# Fitting an antibody to a charged helical surface

A protein surface rich in glutamate, arginine and glutamine poses a chemical problem: its side chains are already well served by water, and a binder must compensate for any water it displaces. The target here, a rubredoxin from Pseudomonadota (possibly one domain of it), presents such a surface along helices and a connecting loop. The binder is an antibody Fv, with residues numbered sequentially along each chain.

All structures and binding effects below are model predictions, and experiments might tell a different story.

Target: MTTYMNAWQCIGCGKIEGPRPCIGICQDRQVQFVYAAEFDELQAQAQRLQQRAEELEAVLRQLAGTTPRSGEWERSYRALQERARKALATPAGEQA

Starting design: VH: QVQLQQPGAELVKPGASVKLSCKASGYTSTVSYMHWVKQRPGRGLEWIGRIRESSGVTKYNEKFKSKATLTVDKPSSTAYMQLSSLTSEDSAVYYCARMDVTIRTSELYWGQGTTLTVSS VL: QAVVTQESALTTSPGETVTLTCRSSTGDVIDLYQVNWVQEKPDHLFTGLIGGNGKRMPGVPARFSGSLIGDKAALTITGAQTEDEAIYFCALWDFTDSVFGGGTKLTVL

Here is the predicted structure of the unmutated complex.
Amino acid sequence: MTTYMNAWQCIGCGKIEGPRPCIGICQDRQVQFVYAAEFDELQAQAQRLQQRAEELEAVLRQLAGTTPRSGEWERSYRALQERARKALATPAGEQA
Amino acid sequence: QVQLQQPGAELVKPGASVKLSCKASGYTSTVSYMHWVKQRPGRGLEWIGRIRESSGVTKYNEKFKSKATLTVDKPSSTAYMQLSSLTSEDSAVYYCARMDVTIRTSELYWGQGTTLTVSS
Amino acid sequence: QAVVTQESALTTSPGETVTLTCRSSTGDVIDLYQVNWVQEKPDHLFTGLIGGNGKRMPGVPARFSGSLIGDKAALTITGAQTEDEAIYFCALWDFTDSVFGGGTKLTVL
């Protein structure tokens, strides 16, 4: 779970301080950040989901593009069916 | 129509890293993959991995997962492959090959290859 | 791991018809959509020759055709010419992995 944290950034020098605004002559703006580890995990999850989507797309593109020879329609169907079954059996977020 | 431009040669020392480039020019397809291929004499062509240009999503040959890192820079239409911890086994010609995909066909375009020499 | 097998070398003469084949170790090749043929001429000049579903790439002469023969992919050159002397690779691609054959050296005498 990603948690946003509020902080203050000095407009002049760019220094980021915790939840307190700068006291003194610096001007601050409110910013938000997340811990790097939480961001990295979310990026990894997004990448796994994108990879999953592309694997499913590949099956659909093969199905859409295939025109078997006469006499090969059953072999082609069963090969595509087996590929689709394997793709559907792989849970989201699993390593490819 | 599609042209892929690679540097002709790179000379690097063992233990270093190198980043090989592949710049695409010409008409751009809506669905494209940049593949990277290694060629050594007598070894044929070895598929290293591919990157989908639009998403940056990669897939690697298990043999190369710890060796190669693929990236793209969409504004410049340039794909990169970084090879780490170089040894003499990495001396080879490296090709980029772009596959443009439509519903009914696929088209494969090749770069000229970069000759990588890893030498002390 | 899939292995793609091609003839290592073939010799033909100008005007002859020659067929190069491409076989996968993991199964029969029954889908021409995923078959690509690449020509390597001297000086490492690689050119896409036949795309998926047997599509000739732009500028490729009509004497080149891609097909399936039995359980193999095939590249046929009808009426070979001396400039066809090259190395020919097949690639079997499934949108996730690519496997290349070792290449067939075609000599035209």
């Amino acid at each position: 779970m990603t948690t946003y944290m509020n902080a203050w950034q000095c407009i002049g020098c760019g220094k980021i301080e915790g939840p307190r605004p700068c006291i003194g002559i610096c001007q601050d703006r409110q910013v938000q950040f997340v811990y790097a580890a939480e961001f990295d995990e979310l990026q990894a999850q997004a990448q796994r989901l994108q990879q999953r989507a592309e694997e499913l797309e590949a099956v659909l593109r093969q199905l859409a593009g295939t025109t078997p020879r006469s006499g090969e329609w059953e072999r082609s169907y069963r090969a595509l069916q087996e590929r689709a079954r394997k793709a559907l059996a792989t849970p989201a977020g699993e390593q490819a | 129509q599609v042209q892929l431009q690679q540097p002709g040669a790179e000379l690097v020392k063992p233990g270093a890293s190198v980043k090989l480039s592949c710049k695409a020019s010409g008409y751009t397809s809506t669905v494209s993959y940049m593949h990277w291929v290694k060629q050594r004499p007598g070894r044929g062509l070895e598929w290293i991995g591919r990157i989908r240009e639009s998403s940056g999503v990669t897939k690697y040959n298990e043999k190369f997962k710890s060796k190669a890192t693929l990236t793209v820079d969409k504004p410049s239409s340039t794909a990169y492959m970084q090879l780490s911890s170089l040894t003499s086994e990495d001396s080879a010609v490296y090709y980029c090959a772009r596959m443009d995909v439509t519903i009914r066909t696929s088209e494969l375009y090749w770069g000229q290859g970069t000759t990588l020499t890893v030498s002390s | 791991q899939a292995v793609v097998t091609q003839e290592s070398a073939l010799t033909t003469s100008p005007g002859e018809t020659v067929t190069l084949t491409c076989r996968s170790s993991t199964g029969d090749v029954i889908d021409l959509y995923q078959v690509n043929w690449v020509q390597e001429k001297p000086d490492h000049l690689f050119t896409g020759l036949i795309g998926g579903n047997g599509k000739r790439m732009p500028g490729v002469p009509a004497r080149f055709s891609g097909s399936l023969i039995g359980d193999k992919a095939a590249l046929t050159i009808t009426g070979a010419q001396t400039e066809d002397e090259a190395i020919y690779f097949c690639a079997l691609w499934d949108f996730t992995d690519s496997v290349f054959g070792g290449g067939t050296k075609l000599t035209v005498l």

Each variant is made from the current lead, initially the starting design, and compared with it.

## 1. Light Ile30 to Val

Changing light Ile30 to Val gives a predicted loss. This CDR-L1 isoleucine rests against target Arg75, and valine, one carbon shorter, may cover it less well. The variant cannot be placed reliably on the target, so the explanation is tentative.

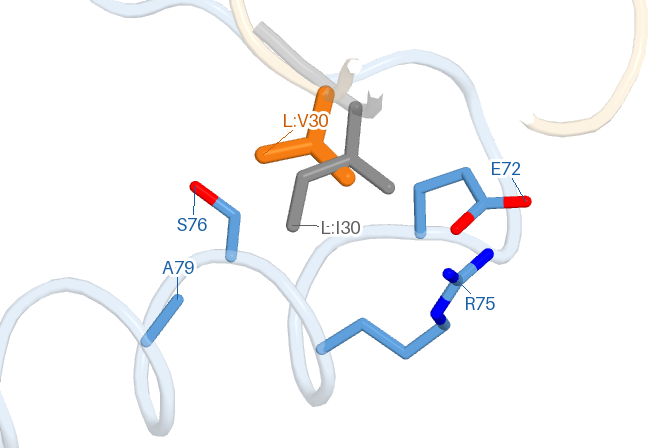
Light Ile30 to Val, overlaid on the earlier pose near target Glu72, Arg75, Ser76 and Ala79, with the old side chain gray, the new orange and target residues blue. Only one of the repeated predictions is pictured each time, with dashes for its possible hydrogen bonds; the discussion ignores those that don't recur across predictions.

## 2. Heavy Arg52 to Lys, light Tyr33 to Phe

Together, heavy Arg52 to Lys and light Tyr33 to Phe are predicted to destabilize the complex. The CDR-H2 arginine forms salt bridges with target Glu54 and Glu57, while the CDR-L1 tyrosine lies against target Gly65. Lysine keeps the charge but lacks the broad guanidinium group, and phenylalanine lacks the hydroxyl. The new pose is uncertain, and neither substitution can be singled out.

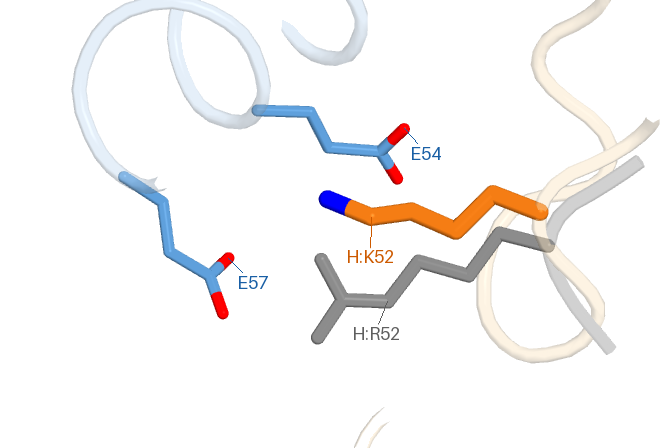
Heavy Arg52 to Lys, overlaid on the earlier pose beside target Glu54 and Glu57.

## 3. Heavy Arg52 to His

Heavy Arg52 to His, made alone, is a predicted loss. No dependable pose emerges, but histidine is shorter and mostly uncharged at neutral pH, so it probably cannot replace the salt bridges to the target glutamates.

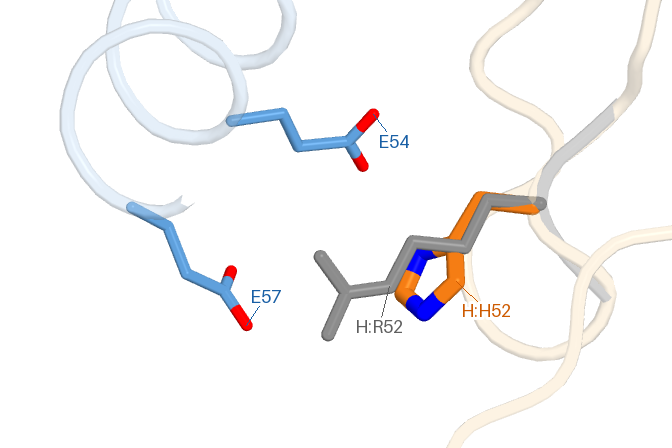
Heavy Arg52 to His, overlaid on the earlier pose beside target Glu54 and Glu57.

## 4. Light Asp28 to Pro

Light Asp28 to Pro is predicted to stabilize the complex and becomes the current lead. Proline gives up a salt bridge to target Arg75 but still lies against it. The pose shifts, and light Asp31 now meets target Pro68 and Arg69, hydrogen bonding to the latter's backbone. Proline restricts backbone motion and may hold CDR-L1 in a shape that suits the target loop.

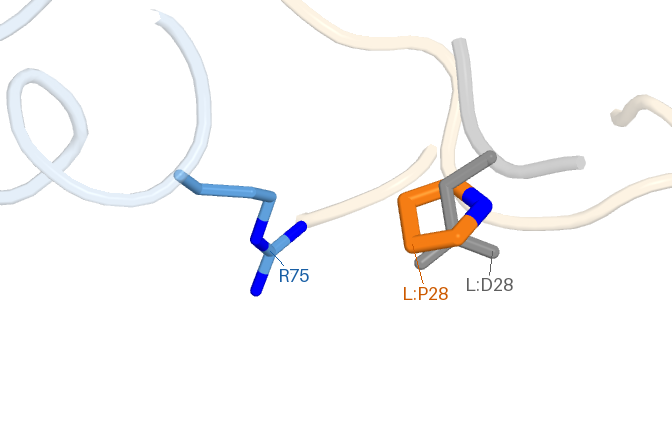
Light Asp28 to Pro beside target Arg75.

## 5. Light Leu32 to Phe

A predicted loss follows from light Leu32 to Phe. This CDR-L1 leucine nestles among target Gln62, Thr66, Ser76, Ala79 and Leu80, and its backbone hydrogen bonds to Gln62. Phenylalanine keeps no consistent contact, and light Asp31 loses its salt bridge to target Arg69. The ring is probably too bulky for this niche.

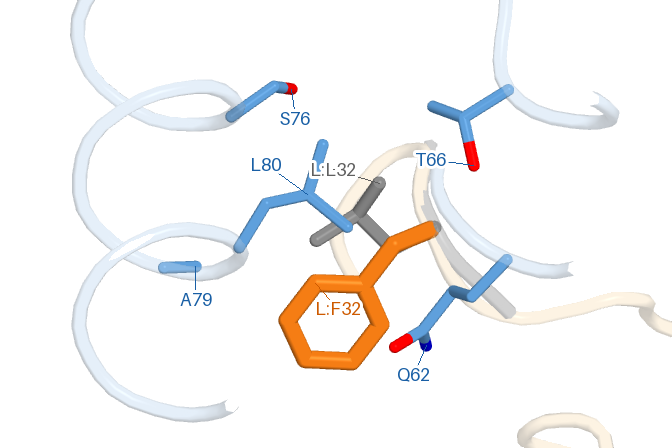
Light Leu32 to Phe with target Gln62, Thr66, Ser76, Ala79 and Leu80.

## 6. Light Asn53 to Leu

Light Asn53 to Leu brings a large predicted loss. The CDR-L2 asparagine hydrogen bonds to the backbone of target Gly65. Leucine is similar in size but its side chain cannot make that bond, a plausible cause, although the variant's pose is unresolved.

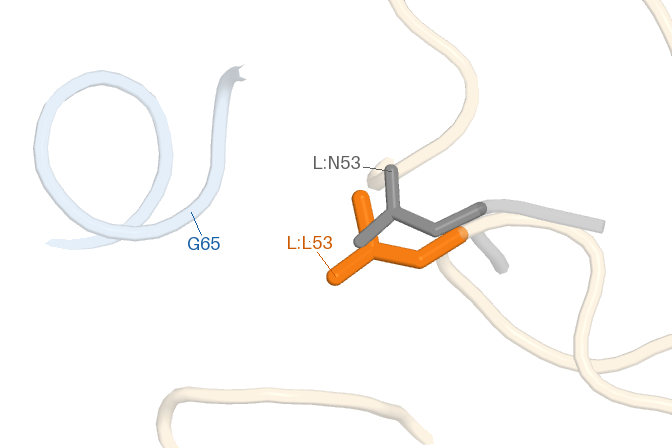
Light Asn53 to Leu near target Gly65.

## 7. Light Asn53 to Gln

With light Asn53 to Gln, predicted binding is essentially unchanged, and the lead keeps asparagine. The longer amide trades the bond to target Gly65 for contact with target Thr66. That particular hydrogen bond therefore seems replaceable.

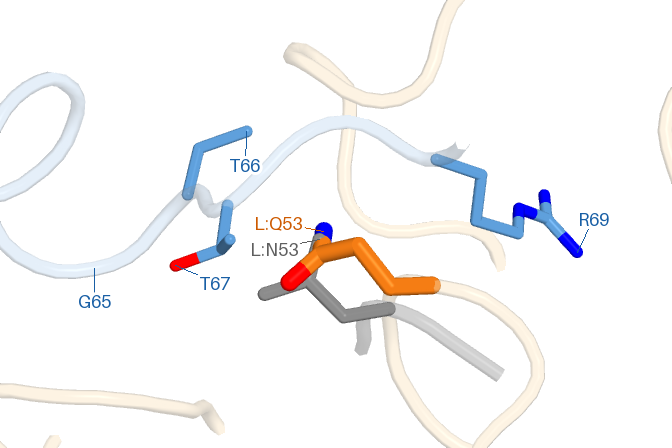
Light Asn53 to Gln, with the old binder overlaid on the new pose near target Gly65, Thr66, Thr67 and Arg69.

## 8. Heavy Arg52 to Tyr

The complex is predicted to be destabilized by heavy Arg52 to Tyr. Tyrosine leans on target Arg61 and removes a close approach of positive charges, but forfeits the salt bridges to target Glu54 and Glu57. New light-chain hydrogen bonds to target Thr66 and Thr67 apparently do not compensate.

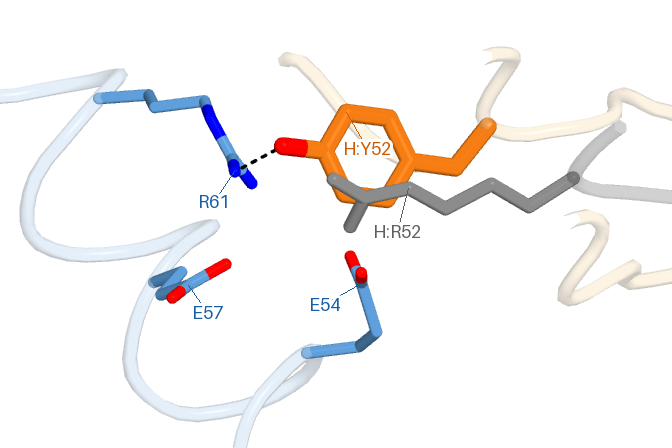
Heavy Arg52 to Tyr with target Glu54, Glu57 and Arg61.

## 9. Light Asp31 to Asn

Light Asp31 to Asn is predicted to destabilize the complex severely. The CDR-L1 aspartate touches target Pro68 and engages target Arg69 through both a salt bridge and a backbone hydrogen bond. Asparagine leaves the pose in doubt. Because it preserves shape while removing charge, the carboxylate appears to matter, despite the nearby target Glu72.

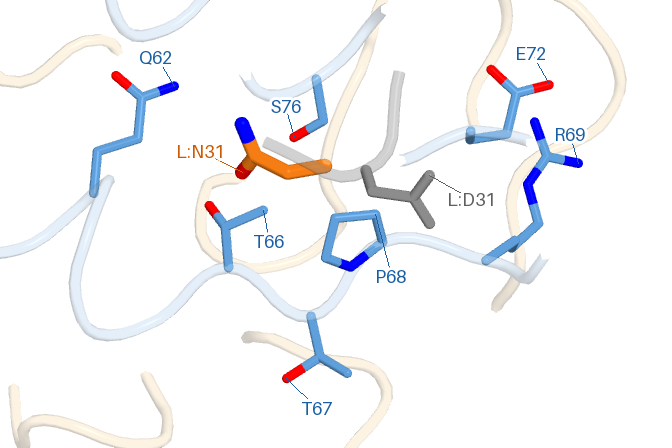
Light Asp31 to Asn among target Gln62, Thr66 to Arg69, Glu72 and Ser76.

## 10. Light Asn53 to Arg

The predicted loss from light Asn53 to Arg is large, and the variant has no trustworthy placement. A long, charged side chain replaces the amide bonded to target Gly65. Taken with leucine and glutamine, this suggests that the position prefers a polar but neutral group.

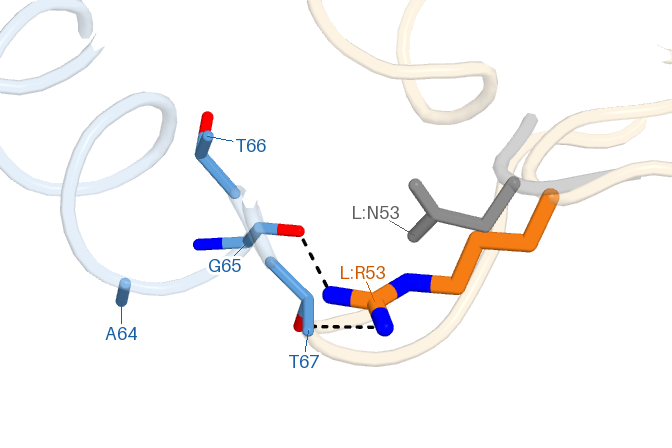
Light Asn53 to Arg near target Ala64, Gly65, Thr66 and Thr67.

## 11. Heavy Ser55 to Thr

Heavy Ser55 to Thr makes little predicted difference and is not retained. Both CDR-H2 side chains touch target Gln50 and hydrogen bond to target Glu54, as their shared hydroxyl allows. Heavy Arg50 gains a salt bridge to target Glu54, without evident benefit.

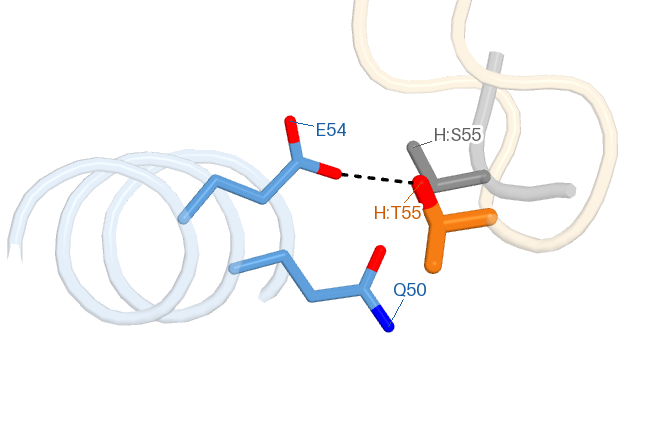
Heavy Ser55 to Thr beside target Gln50 and Glu54.

## 12. Heavy Val31 to Gln, heavy Arg52 to Asn

Pairing heavy Val31 to Gln with heavy Arg52 to Asn yields a predicted loss. In CDR-H1, glutamine touches target Arg61 much as valine does. Asparagine hydrogen bonds to target Glu54 but cannot form arginine's salt bridges, although heavy Arg50 now pairs with that glutamate. The result fits the other replacements of heavy Arg52, but the glutamine may contribute.

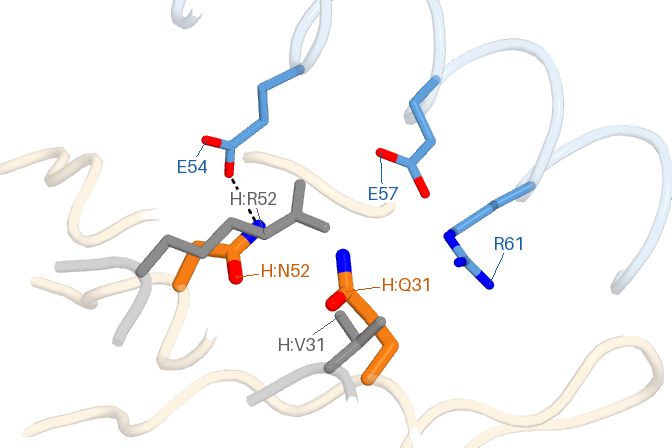
Heavy Arg52 to Asn and heavy Val31 to Gln with target Glu54, Glu57 and Arg61.

## 13. Light Thr96 to Ala

Light Thr96 to Ala is predicted to destabilize the complex. The threonine only grazes target Ala58, and alanine makes no lasting contact. Meanwhile, light Asp94 loses its backbone hydrogen bond to target Arg83, and light Phe95 leaves target Arg61. Threonine may help position these CDR-L3 neighbors.

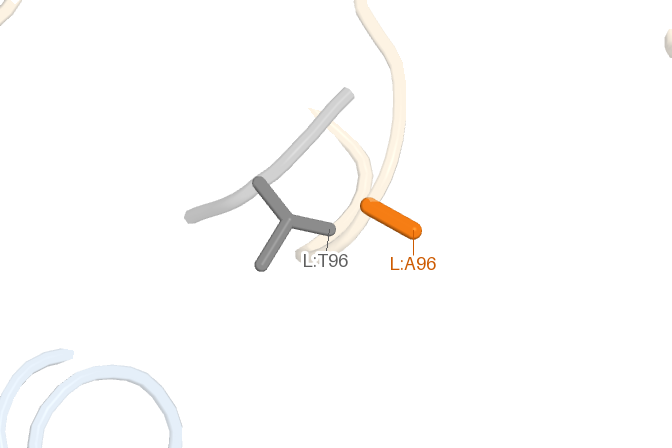
Light Thr96 to Ala, with the old binder overlaid on the new pose and no target residue close enough to draw.

## 14. Heavy Arg104 to Asp

Heavy Arg104 to Asp produces a predicted gain and joins the current lead. The CDR-H3 arginine just brushes target Gly65, and aspartate has no persistent target contact. Light Asp31 gains contact with target Glu72, which hardly explains the result. Reversing the charge may suit a site carrying several arginines.

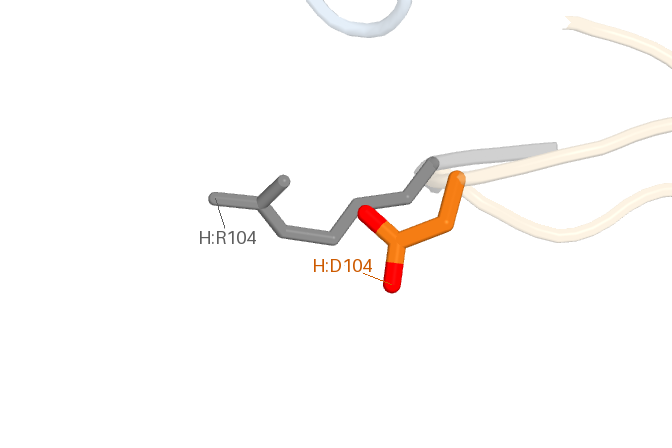
Heavy Arg104 to Asp, with no target residue close enough to draw.

## 15. Heavy Ser55 to Leu

Predicted stability holds about level with heavy Ser55 to Leu, and serine stays. Leucine loses the hydrogen bond to target Glu54 and only skims target Gln50, suggesting that the hydroxyl contributes little.

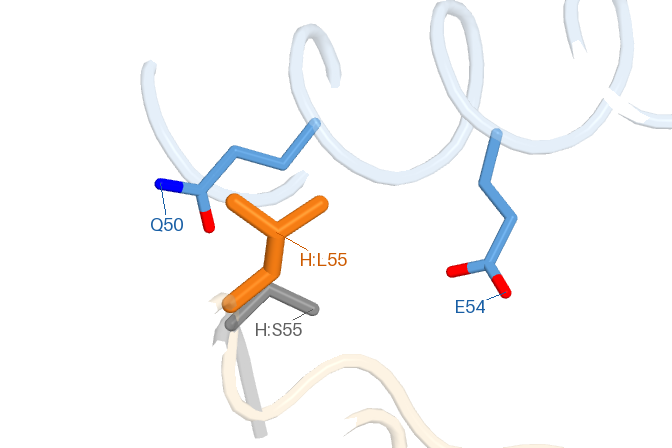
Heavy Ser55 to Leu near target Gln50 and Glu54.

## 16. Heavy Val31 to Thr, light Pro28 to Ser

Heavy Val31 to Thr combined with light Pro28 to Ser gives a predicted loss. Each replaces nonpolar contact with a hydrogen bond, threonine to target Arg61 and serine to target Arg75. However, light Asp31 slips from target Pro68 and Arg69 toward Thr66. Removing proline may relax CDR-L1, though the substitutions are not tested separately.

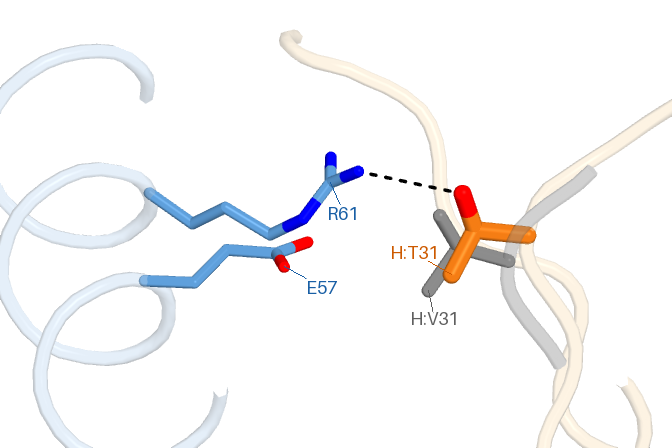
Heavy Val31 to Thr beside target Glu57 and Arg61.

## 17. Light Pro28 to Thr, light Phe95 to Tyr

Light Pro28 to Thr with light Phe95 to Tyr is also predicted to destabilize the complex. Threonine hydrogen bonds to target Arg75, while tyrosine keeps target Ala58 and Gln62 but exchanges Arg61 for Arg83. The pose shifts, and light Asp31 again loses contacts with target Pro68 and Arg69. The repetition hints at a role for proline without clearing the tyrosine.

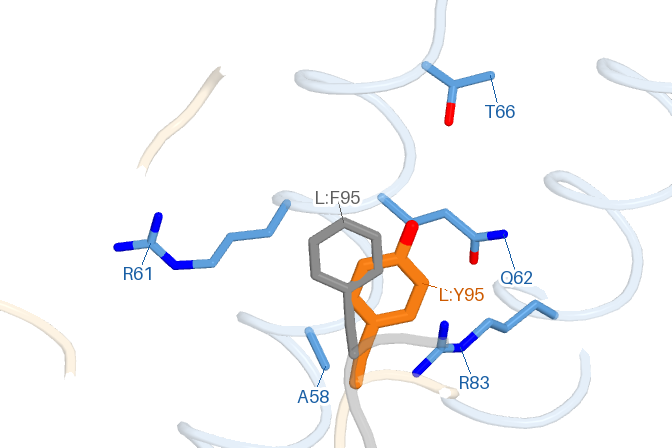
Light Phe95 to Tyr with target Ala58, Arg61, Gln62, Thr66 and Arg83.

## 18. Heavy Arg50 to Lys, light Ser98 to Leu

Heavy Arg50 to Lys and light Ser98 to Leu together give a predicted gain, and both are kept. These CDR-H2 and CDR-L3 positions lack sustained target contact before and after. Light Val29 now meets target Arg75 and Ser76 as light Pro28 and Ile30 leave Arg75, and light Gln34 hydrogen bonds to the backbone of target Gly65. The effect is presumably indirect and cannot be assigned to either substitution.

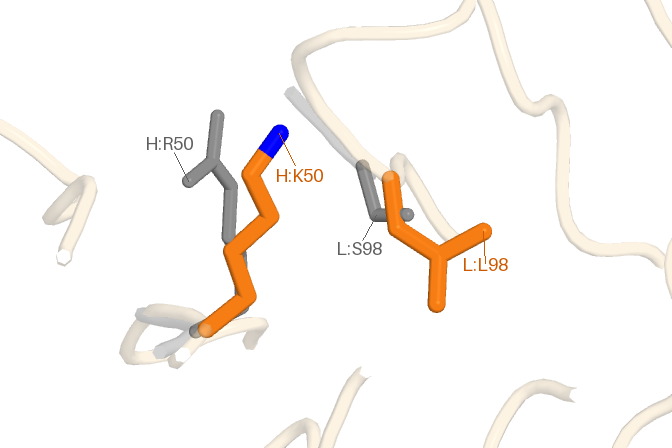
Heavy Arg50 to Lys and light Ser98 to Leu, with no target residue close enough to draw.

## The resulting design

The best design carries light Asp28 to Pro, heavy Arg104 to Asp, heavy Arg50 to Lys and light Ser98 to Leu. It shows a large predicted gain over the start, with a confidently modelled interface.

Final design: VH: QVQLQQPGAELVKPGASVKLSCKASGYTSTVSYMHWVKQRPGRGLEWIGKIRESSGVTKYNEKFKSKATLTVDKPSSTAYMQLSSLTSEDSAVYYCARMDVTIDTSELYWGQGTTLTVSS VL: QAVVTQESALTTSPGETVTLTCRSSTGPVIDLYQVNWVQEKPDHLFTGLIGGNGKRMPGVPARFSGSLIGDKAALTITGAQTEDEAIYFCALWDFTDLVFGGGTKLTVL

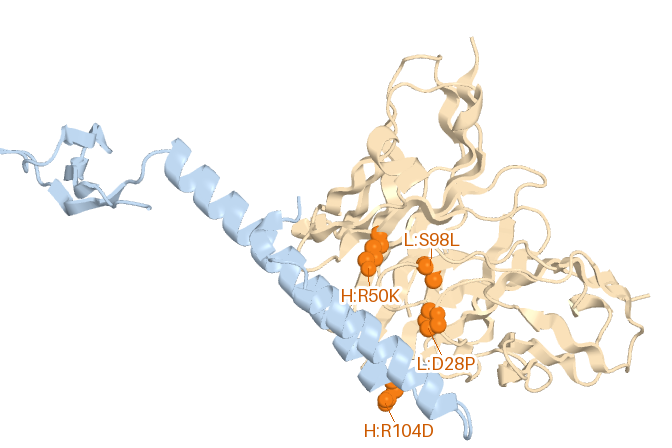
The final complex, with the target pale blue, the binder pale orange and the changed side chains as orange spheres.

## What this target wants

The predictions favor charge pairing in two places: arginine at heavy 52 facing target Glu54 and Glu57, and aspartate at light 31 facing target Arg69. They also favor leucine at light 32 against target Ser76 and Ala79, a neutral amide at light 53, and threonine at light 96, which finally hydrogen bonds to target Arg83. Light Phe95 covers target residues from Ala58 to Thr66, though it is never varied alone.

Proline at light 28 and aspartate at heavy 104 are favored too, apparently through loop shape and overall charge, while heavy 55 tolerates serine, threonine or leucine. The predictions argue against neutralizing the paired charges, putting an aromatic ring at light 32, shortening light Ile30, or placing leucine or arginine at light 53. An added hydrogen bond is not enough to predict a gain, especially when light Asp31 is drawn away from the target loop.